Client: My target is FimA, a pilin from Yersinia. Where does the starting minibinder sit on it?

Target sequence: MRKFLLALTPAVLLLSAGAQAASNGEIEITASVVAGTCDVALSRNSLDLGNFSAKKLGASPIDKPLADTTGSFTLSLNKCDKPEAVGDKANVIVSGPVVAGTKNIFNGTDGDSGIMLSTSVDKDKYITNGEAVLIATAEATTPAGKTDLTSFDNQSVIFNVGVASHVKDPKVGVIRAPLLFSFSYN

Starting binder: SSRTIIYSDADEFVELFDEIVRELRKRGRFTITEVRNGEDNDELTYVFTDEDGEEHEVTFRRA

Here is the predicted structure of the unmutated complex.
Amino acid sequence: MRKFLLALTPAVLLLSAGAQAASNGEIEITASVVAGTCDVALSRNSLDLGNFSAKKLGASPIDKPLADTTGSFTLSLNKCDKPEAVGDKANVIVSGPVVAGTKNIFNGTDGDSGIMLSTSVDKDKYITNGEAVLIATAEATTPAGKTDLTSFDNQSVIFNVGVASHVKDPKVGVIRAPLLFSFSYN
Amino acid sequence: SSRTIIYSDADEFVELFDEIVRELRKRGRFTITEVRNGEDNDELTYVFTDEDGEEHEVTFRRA
């Protein structure tokens, strides 16, 4: 009688390359602008930081962004009305949904993790929800030219972003952080 | 005037915010003059100020 050589069972074929995705979260940042006496331009309206490791995030300090899940984008001003006086400020108010119990971890999805923001001016100062970020201050074009002021046009700030957790054992999931950048003049 | 809007996720927040902006722009130019958090950071209030100085408050609360 001939032997069937069923050397291996199909159960070994359950080794899925996609198993890595089960341990990782996903990060998507969507930026929107609200213009005022300047238009606001972003170098990108969407930033996909890819996946983050829930294990690495849980092993890191809470309320601090991971070094290896970072991104940046530039915000610039254009089509600005003339400033009214020396010392007047062009700001952008940064806002969006945050993780419950935090002021500075942005996430529009229910979860314990989110996005923390800073600017290139001070990378360790994390922006709080509703904070006005200074872009430019009006100056005279000459010492005697108080009525002829420098334009806010083409003034810019670089935002740095990174993923952080508010807790030591964050839920694995999707971070979708809608960010609003509203021009504000004062 | 004031109103409260409930949203369930990030996409709905953006959609509802854009609807508010479009509605307000039909009335003229405005600026966002204040953004406030609720006491537990579970609400987000925007103050829209029109050209006449009239304020419109919109609060977004997570479901």
């Amino acid at each position: 009688m001939r032997k069937f050589l069923l050397a291996l069972t199909p159960a070994v074929l359950l080794l899925s390359a996609g198993a890595q995705a089960a341990s990782n979260g996903e990060i998507e940042i969507t930026a929107s602008v609200v213009a005022g006496t300047c238009d606001v331009a972003l170098s990108r309206n969407s930033l996909d930081l890819g996946n983050f490791s829930a294990k690495k995030l849980g092993a890191s300090p809470i309320d601090k962004p991971l070094a290896d899940t970072t991104g940046s984008f530039t915000l610039s001003l254009n089509k600005c009305d003339k400033p009214e006086a020396v010392g007047d400020k062009a700001n952008v108010i940064v806002s969006g949904p945050v993780v419950a119990g935090t002021k500075n971890i942005f996430n529009g999805t229910d979860g314990d993790s989110g996005i923390m923001l800073s600017t290139s001016v001070d990378k360790d100062k994390y922006i709080t929800n509703g904070e006005a970020v200074l872009i430019a201050t009006a100056e005279a074009t000459t010492p005697a030219g108080k009525t002829d002021l420098t334009s806010f046009d083409n003034q810019s700030v670089i935002f740095n972003v990174g993923v952080a957790s508010h807790v030591k054992d964050p839920k694995v999931g999707v971070i979708r952080a809608p960010l609003l950048f509203s021009f504000s003049y004062n | 005037s004031s109103r409260t809007i409930i949203y369930s996720d990030a996409d709905e927040f953006v959609e509802l915010f854009d609807e508010i902006v479009r509605e307000l722009r039909k009335r003229g130019r405005f600026t966002i003059t204040e953004v406030r958090n609720g006491e537990d950071n579970d609400e987000l209030t925007y103050v829209f100020t029109d050209e006449d100085g009239e304020e419109h408050e919109v609060t977004f609360r997570r479901a």

Consultant: It covers a patch of FimA strands bearing Ser95, Pro178, Leu180 and Ser182, plus the loop residues from Gly96 to Asp110. Every structure and binding effect we discuss comes from computation rather than measurement.

Client: My colleague thinks the first step, A10I, weakens binding. Is that true?

Consultant: Yes, the prediction agrees. In the binder's helix, Ala10 nestles against target Gly108, Arg176 and Pro178, and its backbone hydrogen-bonds to that of Gly108. Isoleucine keeps those neighbours but loses the bond, while binder Tyr7 and Val14 lose touch with target Pro97 and Pro178. The branched side chain may push the helix outward. The starting design remains the current lead.

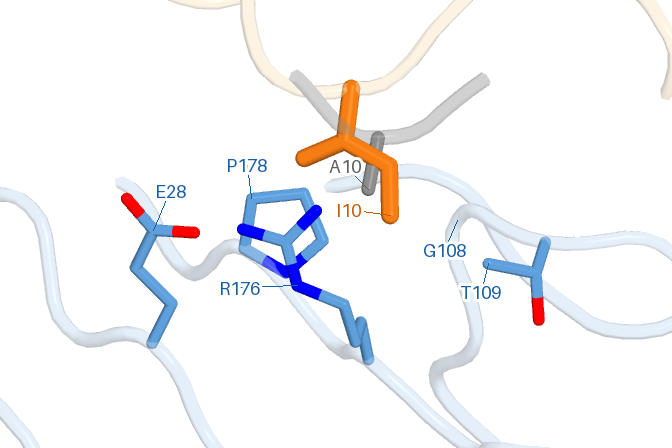
A10I beside target Gly108, Arg176 and Pro178, with the old side chain gray, the new one orange and target residues blue. Here and below, any dashes link polar atoms that lie close in one sampled model; the text follows the consensus of the predictions, so the two can differ.

Client: Can the L44M variant out-bind the current lead?

Consultant: Yes, it is predicted to. Leu44, on the binder's third strand, rests on target Gly96. Methionine keeps that contact and also reaches Pro97. Its longer, flexible chain probably follows the loop more closely and covers some of the nonpolar proline ring. This variant becomes the current lead.

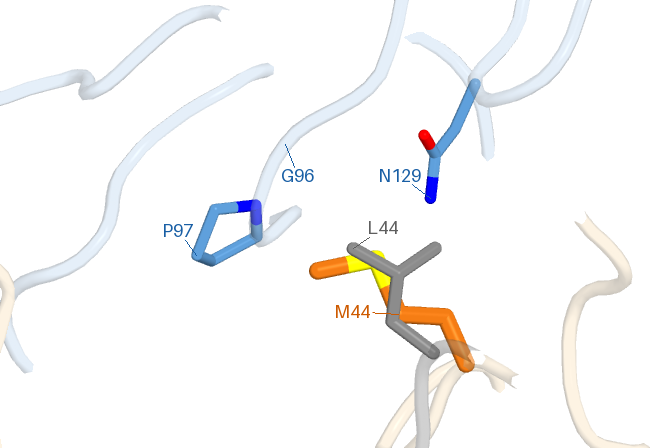
L44M with target Gly96, Pro97 and Asn129.

Client: Should F17I+V35E+N41R go into affinity maturation?

Consultant: No; predicted binding falls sharply, and no reliable bound arrangement emerges. Beforehand, binder Phe17 touches target Leu180, Val35 lies against target Ile93, Ser95 and Gly130, and Asn41 hydrogen-bonds to the backbone of target Thr102. Burying a charge in place of Val35 could be costly, but this step cannot separate the mutations.

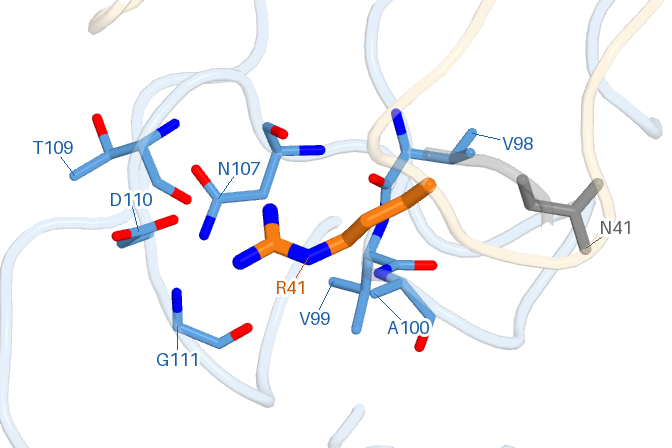
N41R overlaid on the earlier pose, near target Val98, Ala100 and Asp110.

Client: Is my colleague right to expect poorer binding from H56Y?

Consultant: Yes, far poorer in the prediction. His56, on the binder's fourth strand, has no consistent contact with FimA, yet the tyrosine variant cannot be placed with confidence. The contacts do not explain this result.

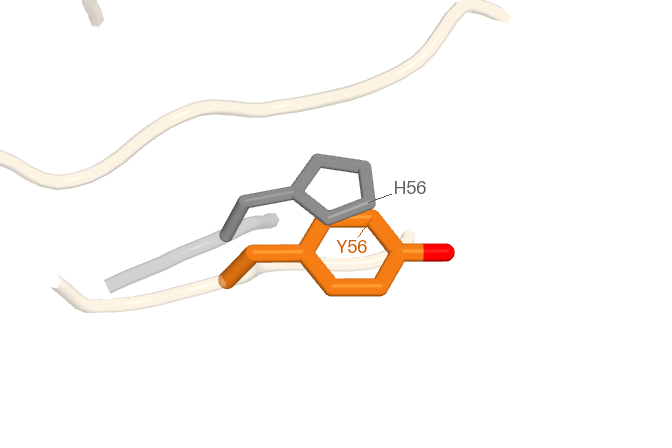
H56Y, with no target residue near enough to draw.

Client: Can F13L beat the current lead?

Consultant: No, its computed binding falls far short. Phe13 in the binder's helix spans target Pro97 and Pro178, and proline rings pair well with aromatic faces. Leucine reaches only Pro97. Despite new contacts elsewhere, binder Tyr7 also loses target Pro97, and binder Ala10 loses target Gly108. The broad ring seems to seat the helix across both prolines.

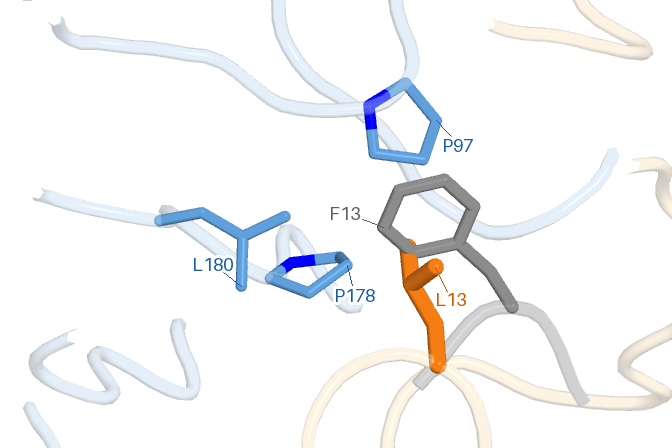
F13L with target Pro97, Pro178 and Leu180.

Client: Does A10P belong in the maturation round?

Consultant: No; it is predicted to undermine binding. Proline keeps alanine's neighbours and adds target Thr109, but it has no amide hydrogen, and the backbone bond to target Gly108 disappears. Binder Val14 again loses target Pro178, and binder Arg62 loses its bonds to target Val98 and Gly108. Together with A10I, this suggests there is little room beyond alanine.

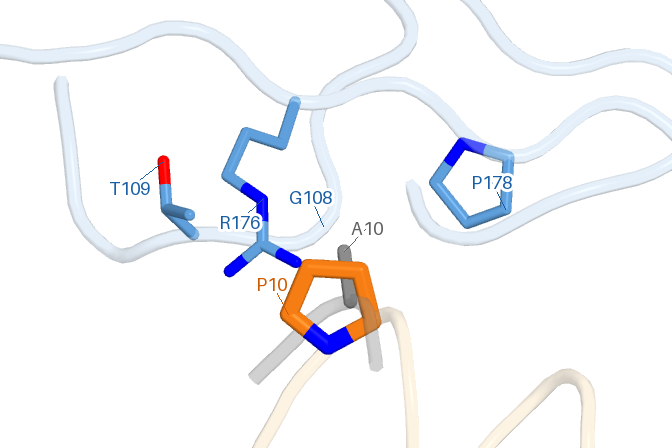
A10P with target Gly108, Thr109, Arg176 and Pro178.

Client: My colleague suspects Y7M+V35L+R62K binds less well. What is your opinion?

Consultant: The modelled binding is much weaker, with no dependable placement. In the current lead, Tyr7 leans on target Pro97 and Val35 on the patch around target Gly130. Binder Arg62 hydrogen-bonds to the backbone of target Val98, Asn107, Gly108 and Thr109 and forms a salt bridge with Asp110. Lysine keeps the charge but lacks arginine's flat fan of hydrogen-bond donors. That may contribute, though the other mutations could matter as much.

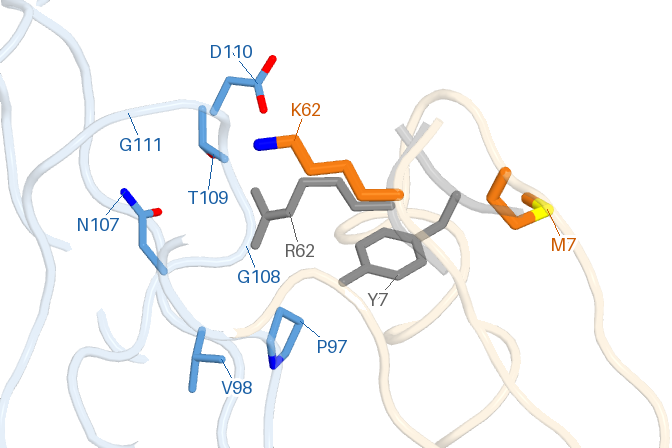
R62K and Y7M overlaid on the earlier pose, near target Pro97, Gly108 and Asp110.

Client: Could N37Y bind more tightly than the current lead?

Consultant: No, it is predicted to trail by a wide margin. Asn37, on the binder's second strand, hydrogen-bonds to both the side chain and backbone of target Asn129. Tyrosine still touches that residue but makes neither bond. A short amide appears to suit this polar spot better than a long aromatic group.

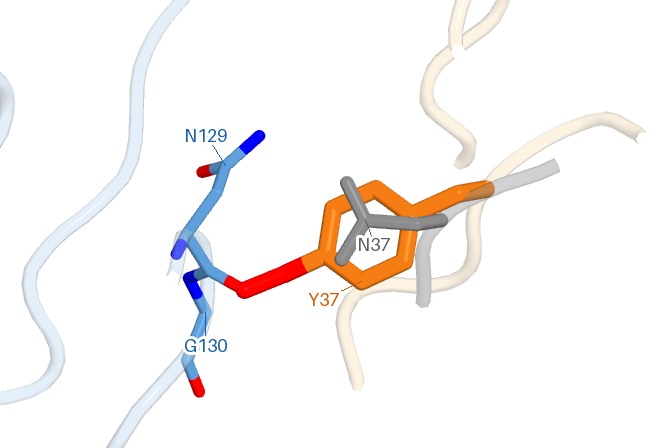
N37Y with target Asn129 and Gly130.

Client: Should F17E+V21I+I32L go forward into maturation?

Consultant: Yes; it is predicted to boost binding. In the binder's helix, Glu17 touches target Leu180 as phenylalanine did, presumably through its nonpolar stem. Ile21 now reaches Leu180 too, where the shorter valine had no lasting contact. On the binder's second strand, Leu32 keeps target Ser182 but gives up Val34. Meanwhile, binder Asn37 gains target Lys103 and retains only its side-chain bond to Asn129.

Extra nonpolar cover for Leu180 is a plausible cause, but no mutation can take the credit alone. All three join Met44 in the current lead.

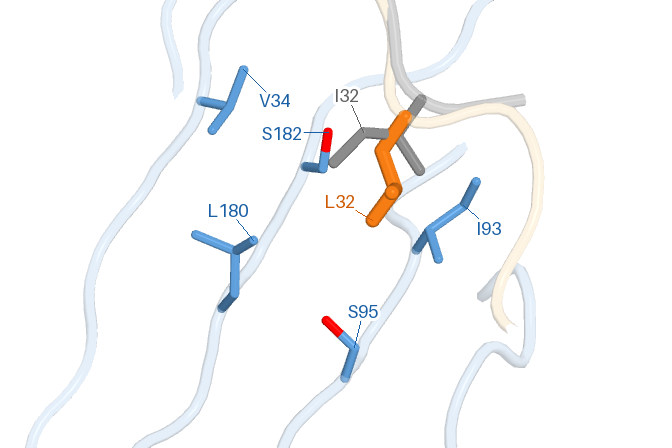
I32L with target Val34, Ile93, Leu180 and Ser182.

Client: Is it true, as my colleague thinks, that L32R+V35N+Y46N binds more poorly?

Consultant: Yes, the expected loss is large, and the binding geometry becomes uncertain. Binder Leu32 and Val35 rest on target Ser182 and Gly130 respectively, while binder Tyr46 hydrogen-bonds to target Ser95 and touches Leu180. Swapping them for charged or small polar residues probably strips the binder's sheet of much of its packing surface.

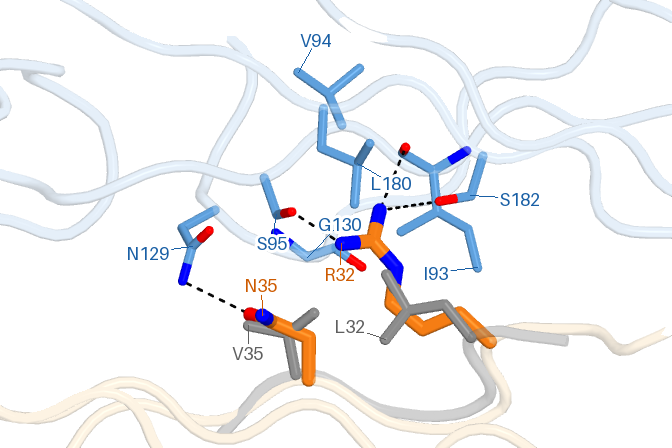
L32R and V35N near target Ile93, Ser95, Gly130 and Ser182.

Client: Can V35N alone out-bind the current lead?

Consultant: No, predicted binding is again far weaker, with no convincing complex. Binder Val35 sits against target Gly130, where the lack of a side chain lets a compact nonpolar group come close. Asparagine is polar and less suited to a strand, so it may disturb either packing or fold. This mutation suffices for a large drop, though that does not clear its partners in the previous step.

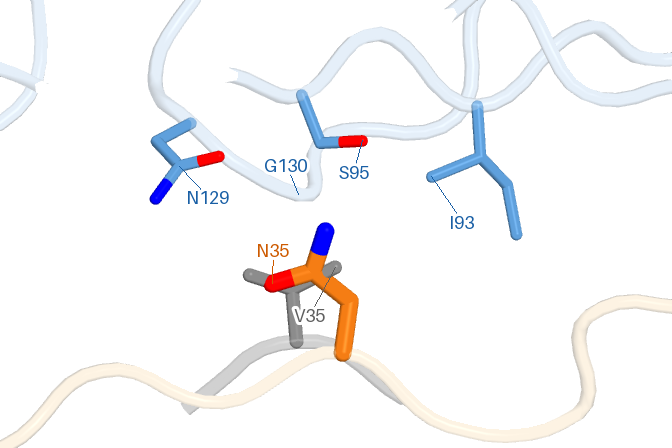
V35N with target Ile93, Ser95, Asn129 and Gly130.

Client: Would you include R62Y in the maturation round?

Consultant: No; it lowers computed binding. Tyrosine on the binder's fourth strand still touches target Asp110, but arginine's hydrogen bonds to the backbone of Val98, Asn107, Gly108 and Thr109 are gone. New packing elsewhere, including binder Leu32 against target Ile93, apparently cannot compensate.

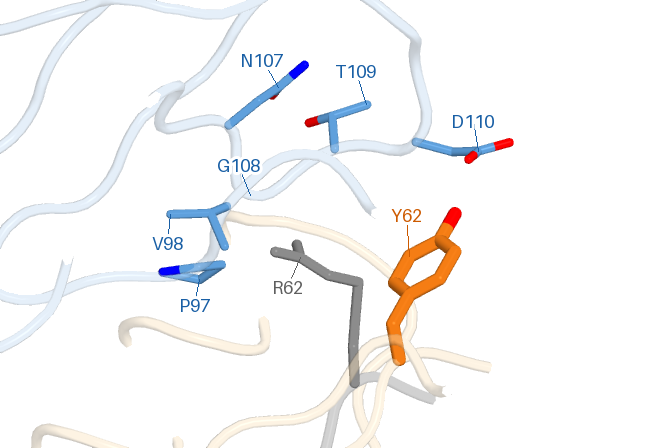
R62Y with target Val98, Asn107, Gly108, Thr109 and Asp110.

Client: My colleague expects F13V+L32I+D40V to weaken binding. Do you agree?

Consultant: Yes, the prediction is much worse and leaves the binder's position unresolved. Valine removes the binder's Phe13 ring from target Pro97 and Pro178. Ile32 restores the starting residue opposite target Ser182, and binder Asp40 only grazes target Ala100 and Gly101 before its mutation. Given F13L, the missing ring is my main suspect, but this step does not isolate it.

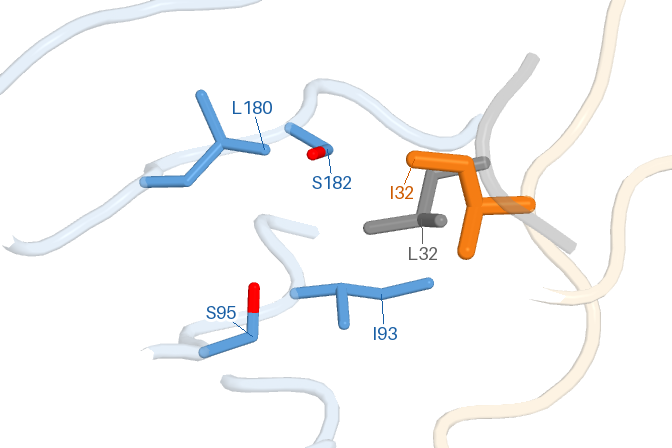
L32I with target Ile93, Ser95, Leu180 and Ser182.

Client: Can F13M+Y46H+R62L outdo the current lead?

Consultant: No, its modelled binding lags far behind, without a trustworthy fit. The binder gives up the ring between target Pro97 and Pro178, the tyrosine bonded to target Ser95, and the arginine holding the loop around target Gly108. Methionine is not aromatic, histidine is shorter than tyrosine, and leucine's side chain cannot hydrogen-bond, so each could contribute.

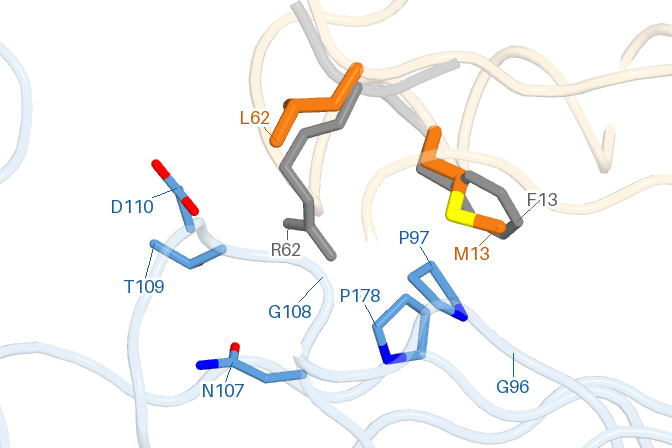
R62L and F13M overlaid on the earlier pose, near target Pro97, Gly108, Asp110 and Pro178.

Client: Is L32F+N41L+M44W a candidate for maturation?

Consultant: No; it is expected to undermine binding severely, and no clear binding mode remains. Binder Leu32 lies against target Ser182, and Met44 against target Gly96 and Pro97, where large rigid rings may not fit. Binder Asn41 touches target Ala100 and bonds to the Thr102 backbone, and leucine lacks its polar amide. Crowding and a lost bond are both possible causes.

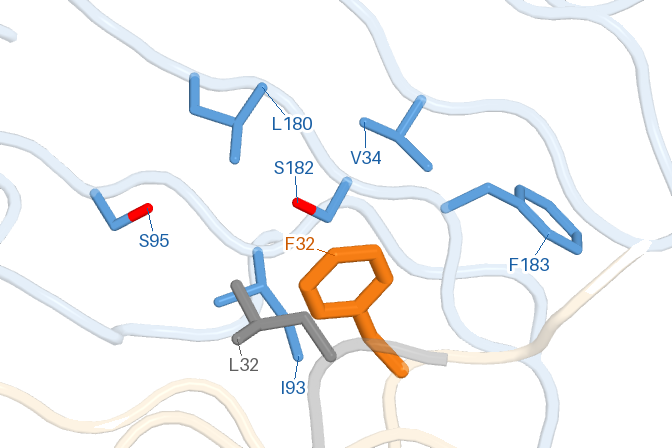
L32F with target Val34, Ile93, Leu180 and Ser182.

Client: Does R62V bind more poorly, as my colleague believes?

Consultant: Yes, according to the prediction. Valine makes no lasting contact with FimA, so both arginine's backbone bonds and its packing against target Asp110 vanish. Binder Tyr7 and Asn37 also lose target Pro97 and Lys103. As with R62Y, the loop seems to prefer a long side chain rich in hydrogen-bond donors.

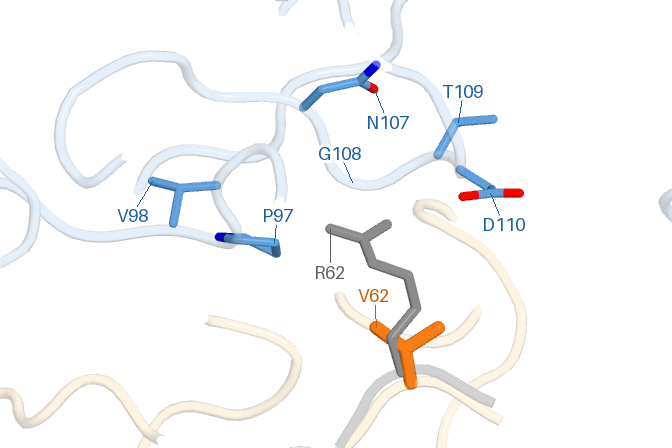
R62V with target Val98, Asn107, Gly108, Thr109 and Asp110.

Client: Which design is best overall?

Consultant: The one carrying F17E+V21I+I32L+L44M. It is predicted to bind far better than the start, with a confidently modelled interface.

Final binder: SSRTIIYSDADEFVELEDEIIRELRKRGRFTLTEVRNGEDNDEMTYVFTDEDGEEHEVTFRRA

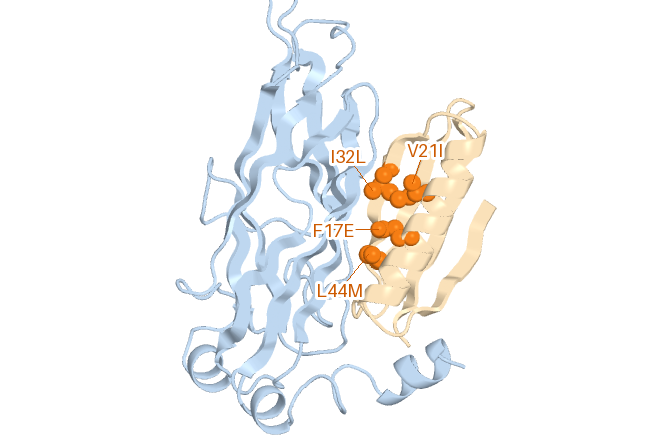
The final complex, with the target pale blue, the binder pale orange and side chains that differ from the start as orange spheres.

Client: What does this target want from a binder?

Consultant: The predictions favor a closely fitted nonpolar centre flanked by hydrogen bonds. On the binder's helix, that means small Ala10, aromatic Phe13 across target Pro97 and Pro178, and cover for target Leu180, although Ile21 is supported only alongside Glu17 and Leu32. On the binder's sheet, they favor compact Val35 against target Gly130 and flexible Met44 over target Gly96 and Pro97.

The favored polar anchors are binder Asn37 at target Asn129 and binder Arg62 along the backbone around target Gly108. Binder Tyr46 and Asn41 also bond to target Ser95 and Thr102, though their individual importance is untested.

The predictions argue against extra bulk at binder position 10, losing the ring at 13, polar residues at 35, and replacing Asn37 or Arg62. They also disfavor tyrosine at 56, so even a position outside the contact surface is not automatically free to change.